Scientist: The target is a DUF6794 domain-containing protein from Bacteroidota: MPSYFLSTALCLLLSFGAFTQTSAPTTPTQIEAAYAWRVKQEMLYGVYIPRDLGEAFVQLTRLSEASGREQFLRLSEQQAVTIPFFGLGRWISLNWGFYEGSRLTVYLNELGLHHPDDMTRFVLVMYHRYLNKKPLNPQPVIAGFSEMRRTAETEQKLRGQILHEEIRKREVPKAAGGE

The starting nanobody is: QVQLVESGGGLVQAGGSLRLSCAVSGRTSKAIAFGWFRQAPGKEREFVATIFGVSGRTLYADSVKGRFTISRDTAKNMVFLQMNSLKIEDTALYYCAVQEKIPFGGFDDEDSYAYWGQGTQVTVSS

Modelled complex:
């Protein structure tokens, strides 16, 4: 959750300088109040926020090109969560408030999704199934993402221990979409 | 139809700043995003920054993050690129472009932009 982490840390670090009152919340109470407001909004920054998957599919179809949907529906499900992640997926996560909260994230939380990237991948898979006229069948998909998240967190802890012992090199991340 | 005209390019010393402008005319109600791209001599055109037309959220190429700021004045139908801490490597012809539909591949994919300006030259000298 890089945006939440960086914003929270930066605000706290700036509390001792020439602090100006900003709209960004900095205390737990302010963060909770901002979230409570956001999750009730039908519109955020001029963007309609779907309340569920059905409305999400209507919006994605309205806002996208038919040729792009045609290419997308021909992907495998694995490709559908990777290839468009930084295009369609990036638009979804940024404009539907996956990092800050929205009424759509409340719906996704109720389904068992809590990480913004898992929410994004889930919406992509569900939209892919929708366009392919397949049953959505969300629970196995959600369970799969939850298990992958749990495994990745375990590996991150182990990798952190290894990196602490061996500070040898870094790899430069490749550009998105460089498959 | 949308027309885009860039301005504000020129010669600047390394470490200096420039502000590029993009005048947008025609029907903009369908705009999803506005982008800046650049092309150095002998290189492929590359993504610089994008701003979403409705939400105003922004994305940046890693090479310019922290130095460049894309912004928009909706009342004047203008898109801007503020370029600070310019490097010789920033020398390029800079293009403004508009998307009218969400791309599935990425906002850095120039093929997803429907209309383009003619470009404005930025030259960074040592």

Numbering each chain sequentially, how does the binder sit?

Colleague: All structures and binding effects here are computed, not measured. In the binder's CDR2, F52, V54 and L59 cover target G46, V47, R90, W91 and L94. Binder S55 hydrogen-bonds to target N95, and R57 pairs with target E100. In CDR3, I102 and P103 make backbone hydrogen bonds to target L63 and L88 respectively. Binder F104 nestles among target S64, G68, R69, F72, L88 and Y127, while F107 rests on target G87 and W91.

Scientist: What do binder substitutions S55Y, R57W and F107E do?

Colleague: The design is a far poorer predicted binder. It has no reliable placement, so its contacts are unknown. Larger rings may crowd the area around target N95, and glutamate may be ill suited to target W91's nonpolar face.

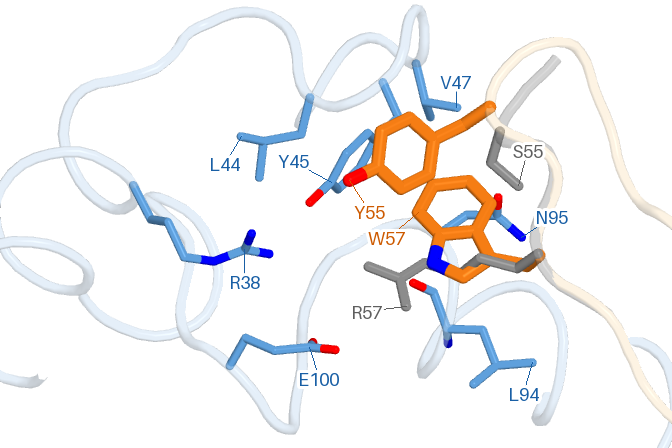
R57W and S55Y are overlaid on the earlier pose near target Y45, L94 and N95, with old side chains gray, new ones orange and target residues blue. Only one of the repeated predictions is pictured each time, with dashes for its possible hydrogen bonds; the description keeps to bonds found in a majority of the models.

Scientist: And R57F with I102M?

Colleague: They are predicted to boost binding greatly, making this the running best. Arginine had a salt bridge and a hydrogen bond to target L94's backbone, but sat near the like-charged target R38. Phenylalanine instead lies against target Y45, L94 and N95. Methionine keeps isoleucine's contacts and adds target S64. Better packing and less repulsion may explain the gain, though neither substitution is isolated.

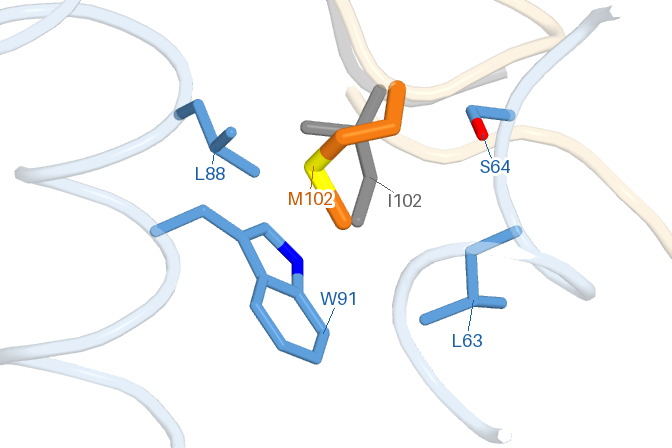
I102M is shown with target L63, S64, L88 and W91.

Scientist: What about F104W, G105D and F107Y on that background?

Colleague: That design is much less likely to bind, by the model. Tryptophan fills the same pocket and adds a backbone hydrogen bond to target L88, aspartate only grazes the surface, and tyrosine trades target G87 and W91 for R90. These contacts don't readily explain the drop.

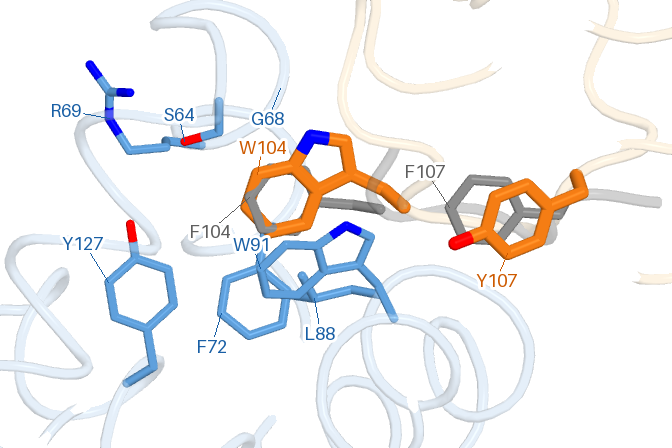
F104W and F107Y appear with target F72, L88, W91 and Y127.

Scientist: How do F57L, F104D and G106H fare?

Colleague: They are predicted to diminish binding sharply. No dependable pose emerges. Two aromatic rings disappear, and putting aspartate's charge beside target F72 and L88 is plausibly costly.

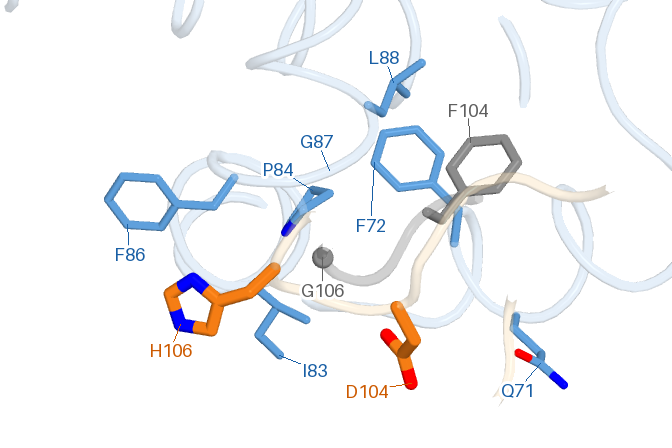
F104D and G106H are overlaid on the earlier pose near target F72, F86 and L88.

Scientist: And S55I with G106P?

Colleague: This is a much poorer predicted binder, with no settled placement. Isoleucine cannot make serine's side-chain hydrogen bond to target N95, and proline restricts a loop that skimmed target F86 and G87, but the cause is uncertain.

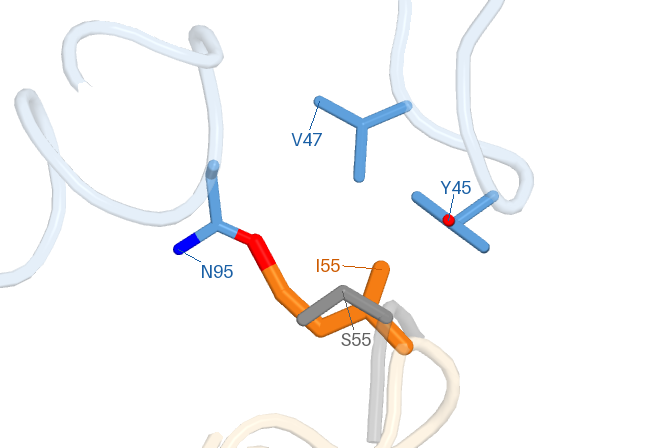
S55I is shown with target Y45, V47 and N95.

Scientist: What comes of F52Y, M102L and P103S?

Colleague: The design is a better predicted binder and becomes the running best, retaining F57. Tyrosine gives up target L94 but stays against W91 and hydrogen-bonds to its backbone, which may help. Leucine keeps the backbone bond to target L63 and the packing with L63, L88 and W91. Serine loses proline's bond to target L88, and binder F107 moves from target W91 to F86. No single substitution can take the credit.

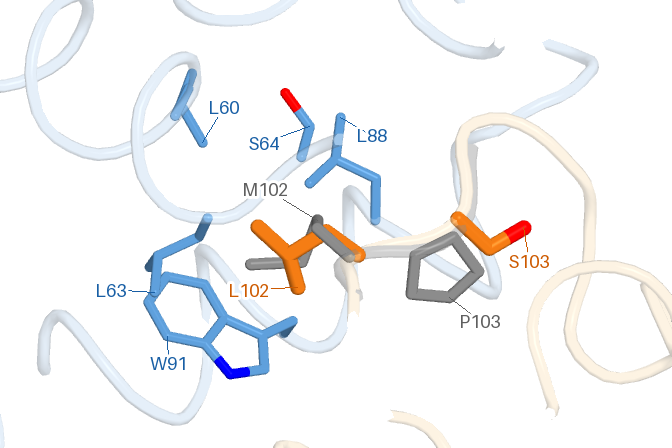
M102L and P103S appear with target L63, L88 and W91.

Scientist: From there, what about S55I, E100T and F107Y?

Colleague: By the model, binding is far less likely, and the pose is unresolved. Binder E100 had no consistent target contact, while S55 bonded to target N95 and F107 touched target F86. Losing that bond or disturbing CDR3 could contribute.

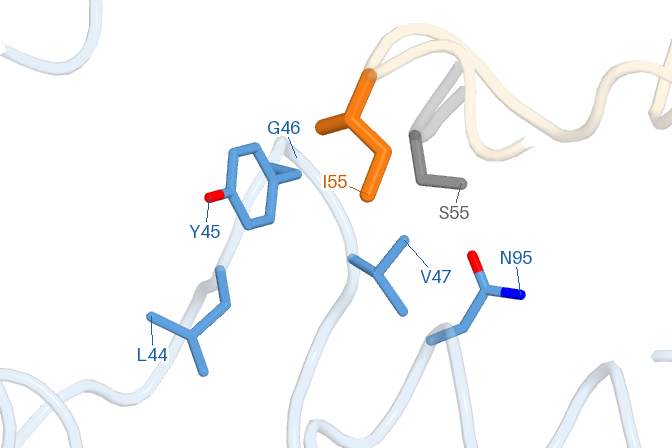
S55I is overlaid on the earlier pose near target Y45, V47 and N95.

Scientist: And K30S with V54G?

Colleague: The pair is predicted to diminish binding. Binder position 30 makes no lasting contact either way. Glycine removes valine's packing against target G46 and V47, and binder F57 loses target Y45 and N95, suggesting that valine helps seat CDR2.

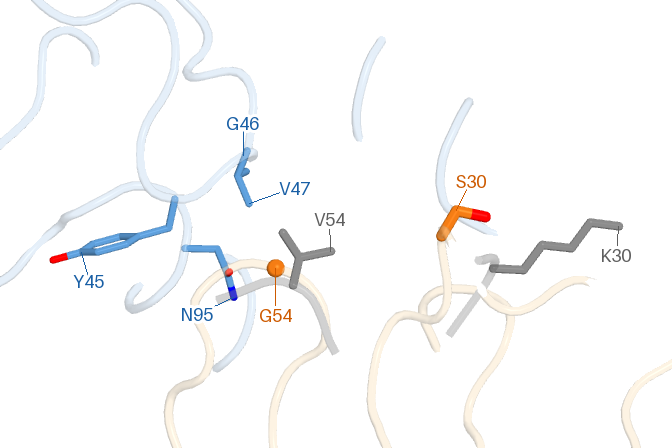
V54G and K30S are shown with target Y45, G46, V47 and N95.

Scientist: What if V54G comes with F107Y?

Colleague: That gives a poorer predicted binder too. Tyrosine touches target F86 as phenylalanine did, but the same CDR2 contacts disappear, which points toward the missing valine.

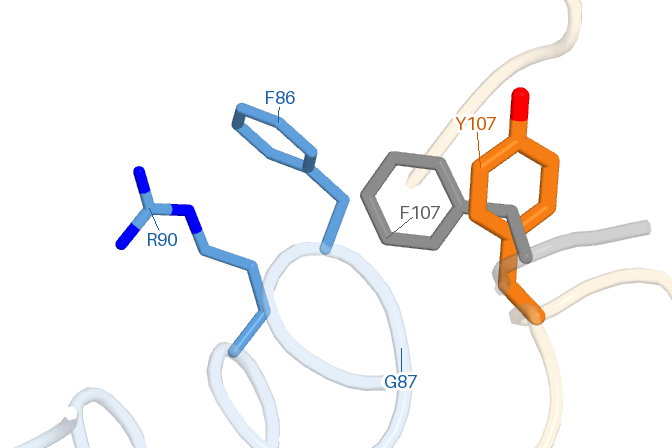
F107Y appears with target F86, G87 and R90.

Scientist: How about S55I, G106P and F107Y together?

Colleague: Predicted binding is about unchanged, and the running best stays. The pose shifts: isoleucine exchanges the bond to target N95 for packing on Y45 and L94, proline meets target I83, and tyrosine stays on target F86. New nonpolar contacts may offset the losses, so serine's bond seems replaceable in this setting.

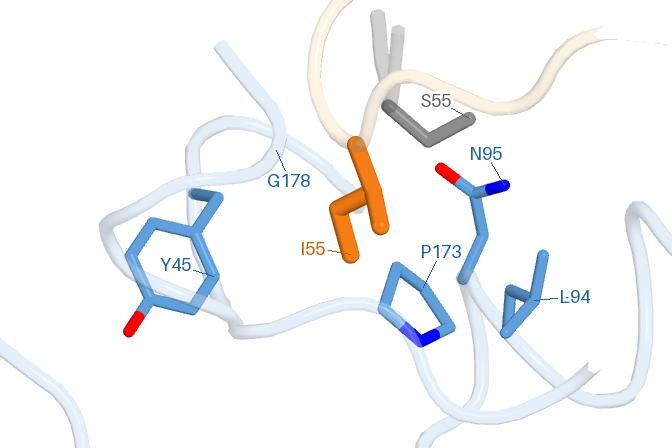
S55I is shown near target Y45, L94 and N95, with the old binder overlaid on the new pose.

Scientist: And V54G with G105A?

Colleague: The design is less likely to bind, by the model. Alanine merely brushes target I83, where glycine was also peripheral. Packing on target G46 and V47 vanishes again, this time with binder F57's contacts intact, suggesting that valine's own contacts matter.

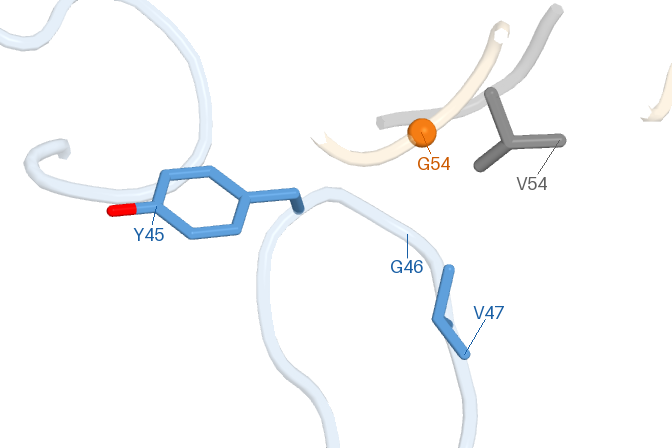
V54G appears with target Y45, G46 and V47.

Scientist: What do F57D, L59A and G105A do?

Colleague: They make a far poorer predicted binder. Aspartate gains a salt bridge to target R90 but loses Y45 and N95. Alanine at 59 no longer reaches target R90 and L94, and binder S55 loses its hydrogen bond. A charge pair apparently cannot replace that coverage.

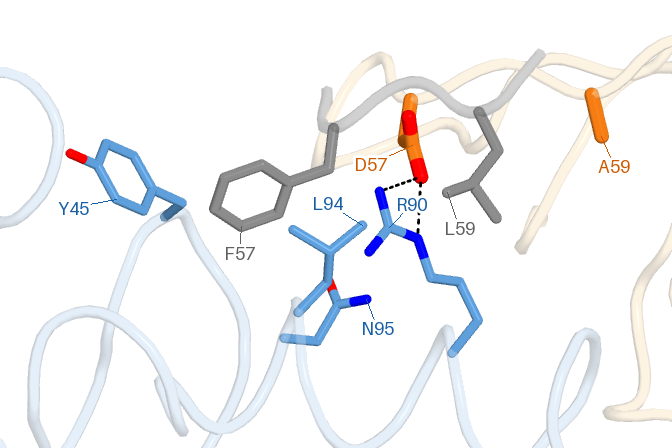
F57D and L59A are shown with target Y45, R90, L94 and N95.

Scientist: And S55I, G105A and F107Y?

Colleague: These are predicted to diminish binding greatly, and no trustworthy pose results. S55I and F107Y were tolerated alongside G106P, so their effect may depend on CDR3's shape near target I83 and G87.

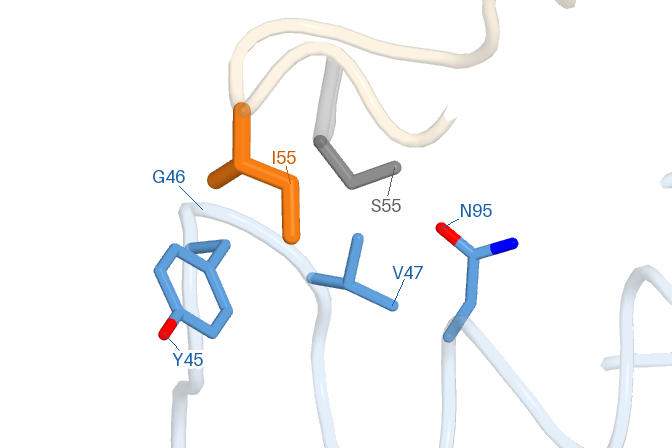
S55I is overlaid on the earlier pose beside target Y45, G46, V47 and N95.

Scientist: What about Y52L, S55V and L102I?

Colleague: The model makes this design much less likely to bind. Isoleucine preserves leucine's contacts, but the hydrogen bonds to target W91 and N95 go. The pose shifts, pulling binder V54 off target G46 and V47, so the damage probably lies in CDR2.

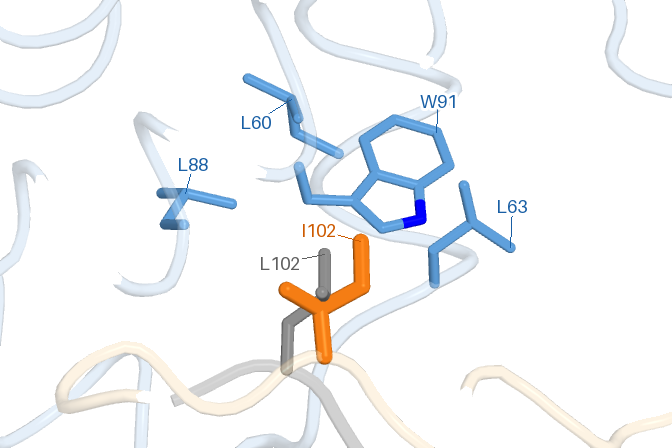
L102I appears with target L60, L63, L88 and W91.

Scientist: And V54T, F57M and L102P?

Colleague: The result is a far poorer predicted binder that cannot be placed reliably. Proline lacks a backbone amide hydrogen and could disrupt the bond to target L63. The other substitutions may weaken packing around target Y45 and V47.

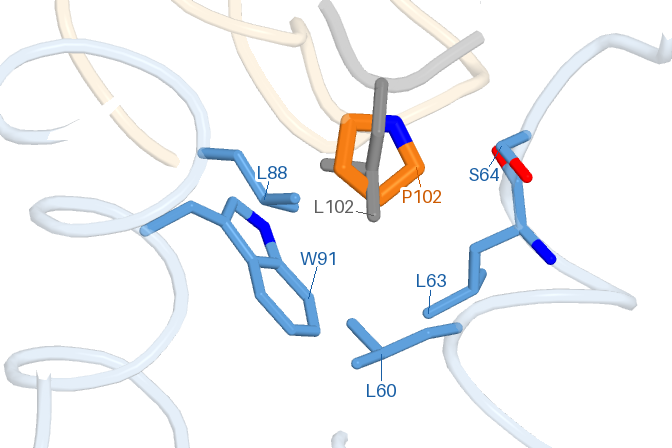
L102P is shown with target L63, S64, L88 and W91.

Scientist: Which design is best overall?

Colleague: The one carrying F52Y, R57F, I102L and P103S, a far better predicted binder than the start, with a confidently modelled interface: QVQLVESGGGLVQAGGSLRLSCAVSGRTSKAIAFGWFRQAPGKEREFVATIYGVSGFTLYADSVKGRFTISRDTAKNMVFLQMNSLKIEDTALYYCAVQEKLSFGGFDDEDSYAYWGQGTQVTVSS

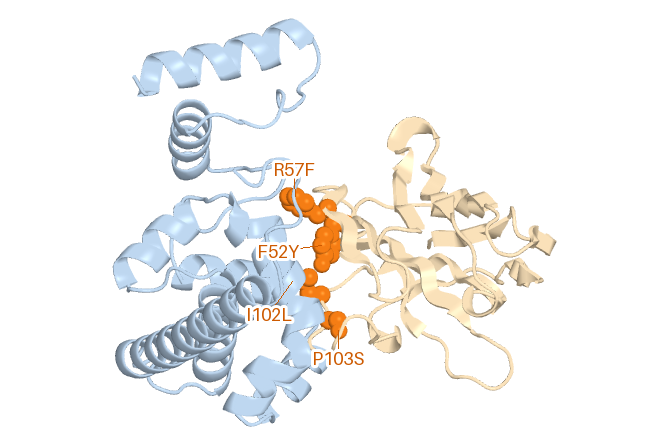
The final complex shows the target in pale blue and the binder in pale orange, with side chains that differ from the start as orange spheres.

Scientist: So what does this target want from a binder?

Colleague: The predictions favor largely nonpolar contact from both loops, secured by hydrogen bonds. In CDR2, that means tyrosine at 52 against target W91, valine at 54 on target G46 and V47, and phenylalanine at 57 with leucine at 59 over target L94. Serine at 55, bonding to target N95, is the safer choice. In CDR3, they favor an aliphatic side chain at 102 with its backbone bonded to target L63, and phenylalanine at 104 beside target F72 and L88.

They disfavor trimming binder positions 54 or 59, charge at 57, 104 or 107, proline at 102, and replacing binder G105. Because the substitutions always come in groups, each of these preferences remains an inference.